Designing a minibinder for a Micromonosporaceae polyketide cyclase

Target sequence: MFVVETSVDVARPIEEVFALVSDPRNDIRWWRGVREVRLLGGDGGVGTEYEQRGRLLGLPFYNRFTVDEHVPPHRIVLRTTKSLTPFVAVYQFTPAGATGTRFAMRAEVAGAGHFKLFGPLFRPLLQAVARYYFGRLPKAF

Starting binder, 92 residues: LGVSAKDFTKEEIDFLATLSEFLLKQAEEDGPDVDIEALEFLVHYLQKKFSGNPKIKKAFDKIYEENGGDPIEIFKEIRKLAKELQKELAAN

Structure prediction before any mutation:
Amino acid sequence: MFVVETSVDVARPIEEVFALVSDPRNDIRWWRGVREVRLLGGDGGVGTEYEQRGRLLGLPFYNRFTVDEHVPPHRIVLRTTKSLTPFVAVYQFTPAGATGTRFAMRAEVAGAGHFKLFGPLFRPLLQAVARYYFGRLPKAF
Amino acid sequence: LGVSAKDFTKEEIDFLATLSEFLLKQAEEDGPDVDIEALEFLVHYLQKKFSGNPKIKKAFDKIYEENGGDPIEIFKEIRKLAKELQKELAAN
Repeated sequence: MFVVETSVDVARPIEEVFALVSDPRNDIRWWRGVREVRLLGGDGGVGTEYEQRGRLLGLPFYNRFTVDEHVPPHRIVLRTTKSLTPFVAVYQFTPAGATGTRFAMRAEVAGAGHFKLFGPLFRPLLQAVARYYFGRLPKAF
Repeated sequence: LGVSAKDFTKEEIDFLATLSEFLLKQAEEDGPDVDIEALEFLVHYLQKKFSGNPKIKKAFDKIYEENGGDPIEIFKEIRKLAKELQKELAAN
């Protein structure tokens, strides 16, 4: 198990940032490797389930995940229910100055999946790549 | 480039070979939709990661400069280097 975490400040109101980021169907707007996300059931609250496909570092990935916690506009927790890289991701949203939002993500990842092909250097690479893609979140607005 | 297999660990050589091969294959499949900015980020990531070894830093700097910062051409040169280094390991 290993941890991936990053944060980014977005010059937008917290409700806007939460609304975009807490719906994984918007991920393709700021994470170009995400190719498709489908809602499998639910309305965005606890128990909502999504199916996600994409590519990262040249490798395809597939996830199903469910919403374990949903506290608008501050917090959402996503847990994989089917994945080669099982994770629990905690998204937190706090004010950044008078008019902005700090988004923070912390994921506990239980397995490397196909990223084992990169050997022991995959973990620092994945952390850097996650920081890169989450750092592009402001460009989605 | 002034480097040999002894300047790297086997893990580093295999990492460079794997990463460059997968990124180039994806870039070829993506065509005009390729995420050039992500590739530029990864070039800089590698430059920083290997900056602690002067020989490797110099080799990566030369690859960068000779290809005008073009990340696809840079990864092609990194793939070529990594494959030559793998051959050196196999020969020993």

The site on the cyclase combined a hydrophobic helical surface (Leu117, Phe118, Leu121, Leu125, Val129, Tyr132, Tyr133) with the neighboring Leu57, Gly58 and Leu59. Around it stood Arg32, Arg35, Arg55 and Arg136. The binder covered this site with its first two helices and their connecting loop. All structures and outcomes here are model predictions, with no experimental test behind them.

Each design mutated the baseline, the best binder up to that point. Mutations always refer to the binder.

Design 1. Glu12Asp/Phe15Tyr changed helix 1, where Glu12 grazed the target's Leu121 and Phe15 lay against Phe118, Leu121 and Leu125. With both in place, predicted binding was much weaker than for the baseline. No reliable binding arrangement emerged, so contacts could not explain the loss.

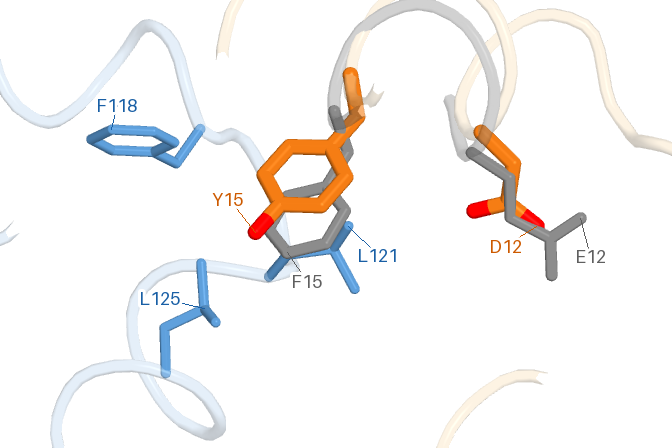
Phe15Tyr and Glu12Asp near target Phe118, Leu121 and Leu125, with old side chains gray, new ones orange and target residues blue. Only one of the repeated predictions is pictured each time, with dashes for its possible hydrogen bonds; the text follows the consensus of the predictions, so the two can differ.

Design 2. Phe22Asn/Ala38Phe involved both helices. Phe22 rested on the target's Leu59, Leu117 and Phe118, while Ala38 only just reached Tyr132 and Tyr133. Predicted binding rose, and this became the baseline. Asn22 made only light contact, but Phe38 nestled against Leu57, Val129, Tyr132 and Tyr133, with a backbone hydrogen bond to Tyr132. The ring plausibly filled hydrophobic space that alanine had left empty, although the mutations were not tried separately.

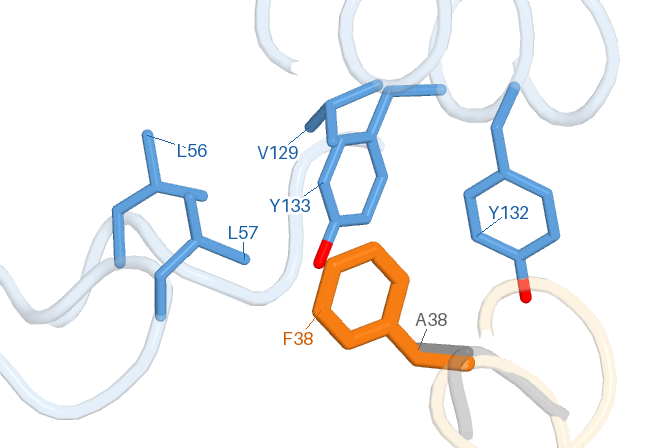
Ala38Phe among target Leu57, Val129, Tyr132 and Tyr133.

Design 3. Glu37Pro/Phe38Pro replaced that ring and its helix 2 neighbor, which formed a salt bridge with the target's Arg136. These mutations would probably compromise binding severely. Pro37 touched Val129 and Tyr133, Pro38 kept only Tyr132, and both the salt bridge and binder Gln26's hydrogen bond to Gly58 vanished. Consecutive prolines, lacking backbone amide hydrogens, may also have distorted the helix.

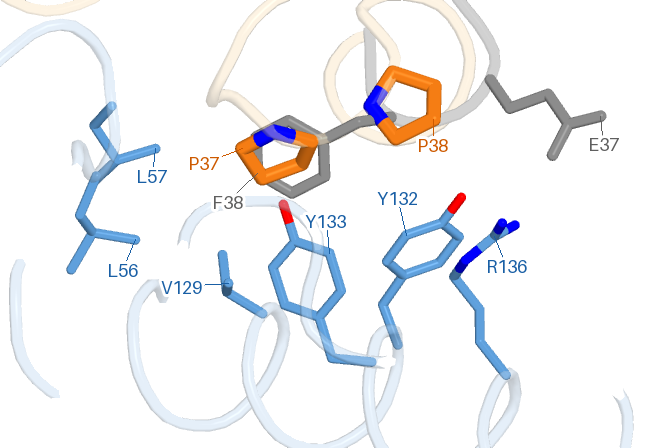
Glu37Pro and Phe38Pro near target Leu57, Val129, Tyr132, Tyr133 and Arg136.

Design 4. Glu12Leu/Tyr45Phe altered the peripheral Glu12 and helix 2's Tyr45, which leaned on the target's Leu125 and Ala128 and hydrogen-bonded to the Leu125 backbone. Modelled binding was weaker than the baseline's. Leu12 still only brushed Leu121, while Phe45 lost the hydrogen bond but kept the packing and added Pro124. The missing hydroxyl and a largely exposed leucine were both possible costs.

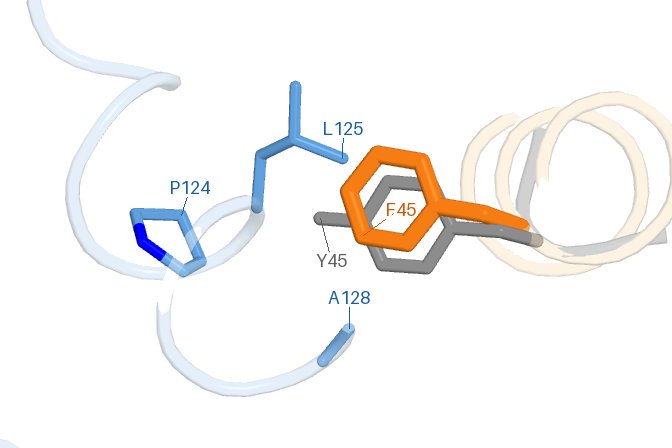
Tyr45Phe beside target Pro124, Leu125 and Ala128.

Design 5. Tyr45Phe/Lys49Leu paired the same ring change with a mutation of Lys49, which lay against the target's Leu121. Predicted binding stayed level, and the baseline was kept. Phe45 packed as in design 4 and Leu49 retained Leu121, though binder Asp30 lost its salt bridge to Arg35. The hydroxyl thus seemed dispensable, shifting suspicion in design 4 toward Glu12Leu.

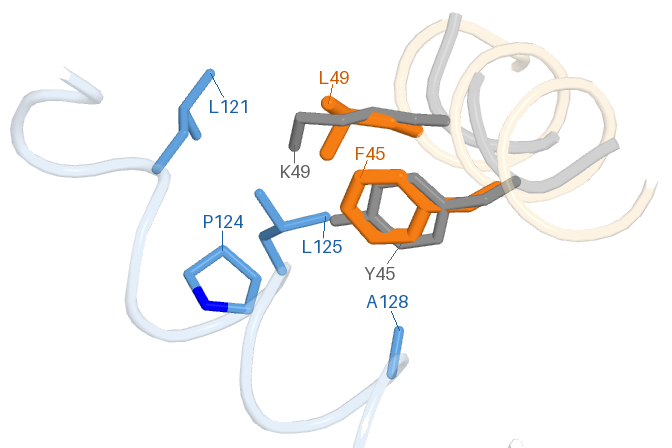
Tyr45Phe and Lys49Leu with target Leu121, Pro124, Leu125 and Ala128.

Design 6. Phe15Tyr/Lys49Arg changed two residues that shared the target's Leu121. Binding would probably be unaffected, so neither mutation was adopted. Tyr15 traded Phe118 for Phe122, binder Thr18 and Leu19 also reached Phe122, and Arg49 only skimmed Leu121. Helix 1 apparently accommodated the tyrosine by repacking, so Phe15Tyr alone was an unconvincing explanation for design 1.

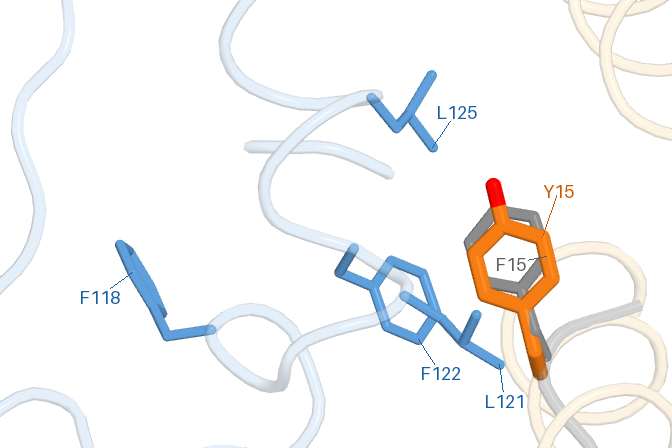
Phe15Tyr near target Phe118, Leu121, Phe122 and Leu125.

Design 7. Phe15Val/Asp35Leu replaced the helix 1 ring on Phe118, Leu121 and Leu125, along with a loop residue salt-bridged to the target's Arg32. Predicted binding was far weaker than for the baseline. Val15 fell short of Leu125, Leu35 found no stable partner, and binder Gln26 let go of Gly58. Reduced hydrophobic coverage and the lost charge pair could both have contributed.

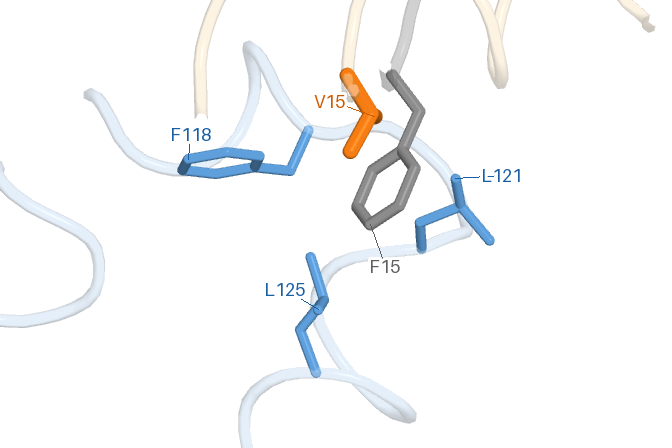
Phe15Val beside target Phe118, Leu121 and Leu125.

Design 8. Leu19Phe/Phe38Trp enlarged helix 1's Leu19, which touched the target's Phe118, and the ring sitting among Leu57, Val129, Tyr132 and Tyr133. Computed binding fell sharply. Phe19 added Leu125 and Trp38 kept the same neighbors, but the backbone hydrogen bond to Tyr132 disappeared and binder Phe41 lost Val129. Crowding was possible, though these modest changes hardly explained so large a drop.

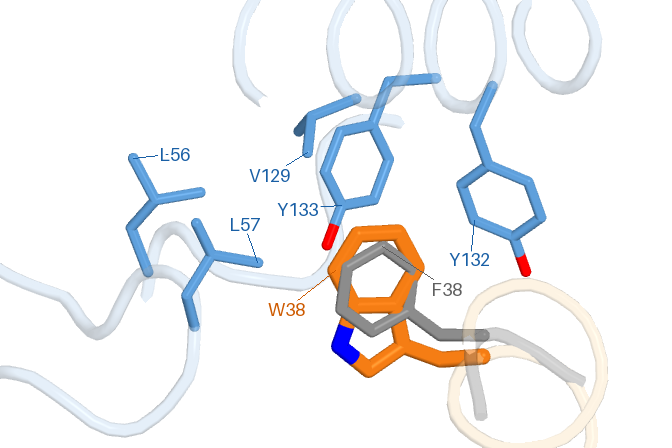
Phe38Trp among target Leu57, Val129, Tyr132 and Tyr133.

Design 9. Glu11Asp/Thr18Ser trimmed two helix 1 residues, Glu11 on the target's Pro120 and Thr18 on Leu117 and Phe118. The pair would probably improve binding, and it joined Phe22Asn/Ala38Phe in the baseline. Both smaller residues kept their partners, while binder Leu19 gained Leu57 and Leu125, and Asn22 settled onto Gly58. Shorter side chains may have let the helix sit closer.

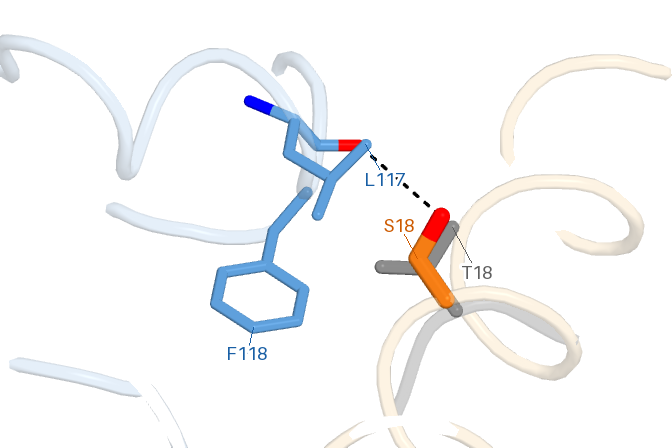
Thr18Ser next to target Leu117 and Phe118.

Design 10. Phe38Leu/Lys49Asn removed the ring bridging the target's Leu57 and its helical surface, and shortened the lysine on Leu121. Predicted binding was weaker than for the new baseline. Leu38 contacted only Tyr132, Asn49 had no lasting contact, and binder Gln26 lost its hydrogen bond. Both replacements seemed too short to preserve the packing.

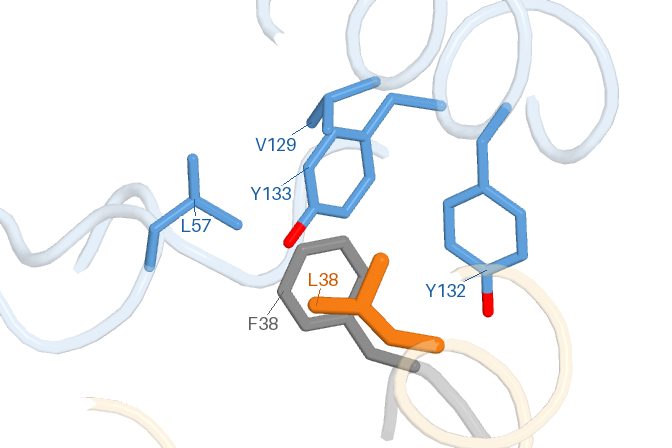
Phe38Leu near target Leu57, Val129, Tyr132 and Tyr133.

Design 11. Asp33Glu/Leu42Phe changed loop residue Asp33, whose backbone hydrogen-bonded to the target's Arg32, and helix 2's Leu42, which met Leu57. Modelled binding fell steeply. Glu33 disengaged, and Phe42 turned to Leu125, Ala128 and Val129. Binder Leu19 and Asn22 also lost their hold on the Leu57–Leu59 stretch, suggesting that new contacts elsewhere could not replace that grip.

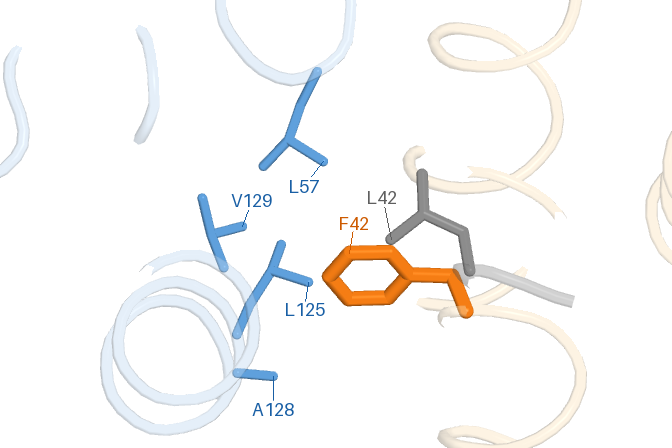
Leu42Phe with target Leu57, Leu125, Ala128 and Val129.

Design 12. Glu12Lys/Phe38Met reversed the charge at the fringe of the target's Leu121 and swapped the helix 2 ring for a flexible chain. Binding would probably be compromised. Lys12 remained peripheral, while Met38 held Tyr132 and Tyr133 but missed Leu57 and Val129. Incomplete filling was a plausible cause, though every design that altered Glu12 had also fared worse.

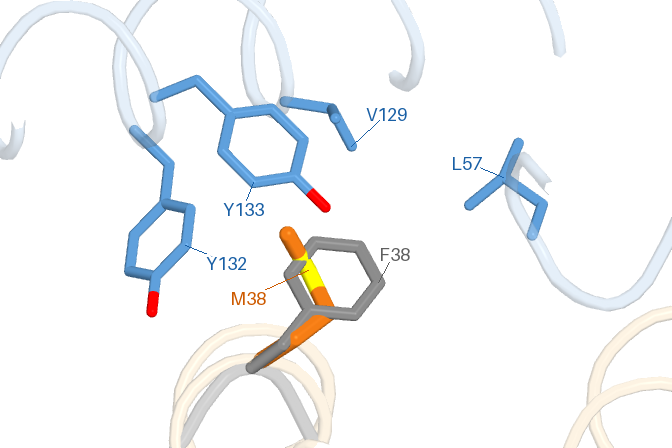
Phe38Met near target Leu57, Val129, Tyr132 and Tyr133.

Design 13. Phe38Val/Phe41Tyr altered Phe38 and Phe41, a helical turn apart, the latter resting on the target's Ala128, Val129 and Tyr132. Predicted binding was much weaker than the baseline's. Val38 reached only Tyr132, and Tyr41 gained a hydrogen bond to the Ala128 backbone but gave up Val129. The polar contact apparently could not repay the lost hydrophobic packing.

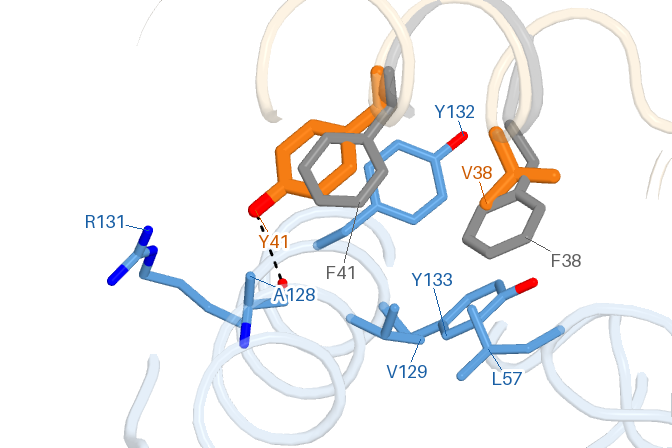
Phe38Val and Phe41Tyr around target Leu57, Ala128, Val129 and Tyr132.

Design 14. Leu23Lys/Gln26His changed helix 1, where Leu23 touched the target's Leu57 and Gln26 lay along Arg55 and Gly58, hydrogen-bonding to the Gly58 backbone. Predicted binding dropped heavily. Both replacements kept their neighbors, but the hydrogen bond was gone and binder Asn22 left Gly58 and Leu59. Lysine's charge may also have been unwelcome beside a leucine and near the target's arginines.

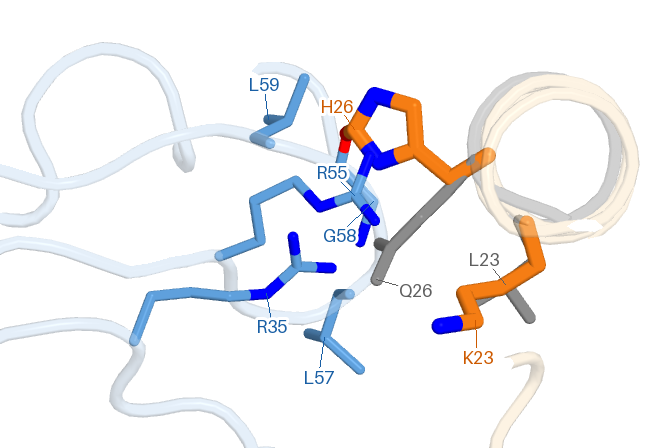
Leu23Lys and Gln26His near target Arg35, Arg55, Leu57, Gly58 and Leu59.

Design 15. Leu23Trp/Asp30Gln enlarged the same Leu57 partner and neutralized the helix 1 aspartate paired with the target's Arg35. Binding would probably suffer badly. Trp23 added Gly58 and Gln30 found no stable partner, while binder Phe15 lost Phe118 and Ser18 lost Leu117. The salt bridge had vanished in design 5 without a net penalty, so displacement of the helix by tryptophan seemed the likelier cause.

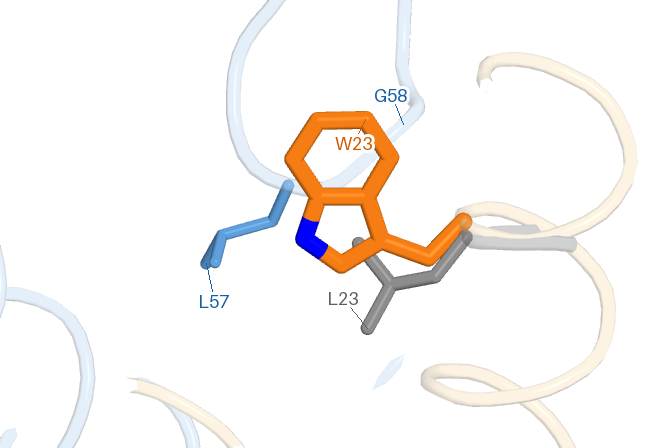
Leu23Trp against target Leu57 and Gly58.

Design 16. Asn22Ser/Tyr45Asn shrank Asn22, on the target's Gly58 and Leu59, and Tyr45, on Leu125 and Ala128. Computed binding was weaker than for the baseline. Ser22 hydrogen-bonded to the Leu57 backbone and touched Phe118, but Asn45 scarcely reached its partners. Since phenylalanine had been tolerated at position 45, losing the ring was a plausible cost.

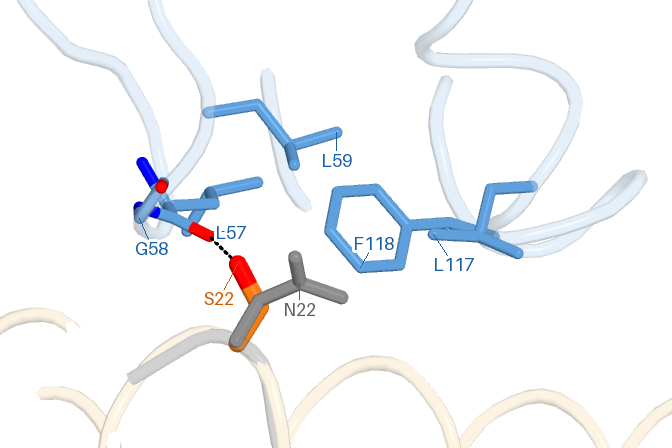
Asn22Ser near target Leu57, Gly58, Leu59, Leu117 and Phe118.

The best binder was design 9, carrying Glu11Asp/Thr18Ser/Phe22Asn/Ala38Phe. It was predicted to bind better than the starting design, with a confidently modelled interface.

Final sequence: LGVSAKDFTKDEIDFLASLSENLLKQAEEDGPDVDIEFLEFLVHYLQKKFSGNPKIKKAFDKIYEENGGDPIEIFKEIRKLAKELQKELAAN

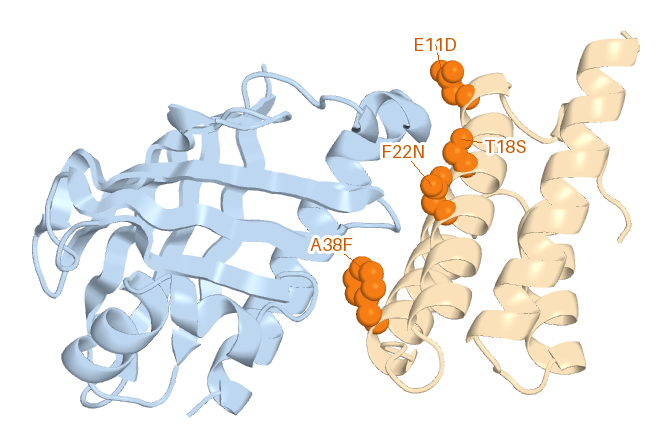
The final complex, with the target pale blue, the binder pale orange and side chains that differ from the start as orange spheres.

Because mutations came in pairs, single-position preferences remain inferences. The predictions favored a closely fitted hydrophobic core on the binder: phenylalanine at 38, spanning the target's Leu57, Val129, Tyr132 and Tyr133, supported by Phe41 and aromatic rings at 15 and 45. They favored leucines at 19, 23 and 42 around the target's Leu57, compact Asp11 and Ser18, and polar Asn22 and Gln26 along Gly58. At the rim, the best design kept Glu12 and placed Glu29, Asp30, Asp33, Asp35 and Glu37 toward the target's arginines.

The predictions argued against shrinking the rings at 15, 38 and 45, enlarging those leucines, putting tryptophan at 38 or prolines at 37 and 38, and giving up the hold on the target's Leu57 and Gly58.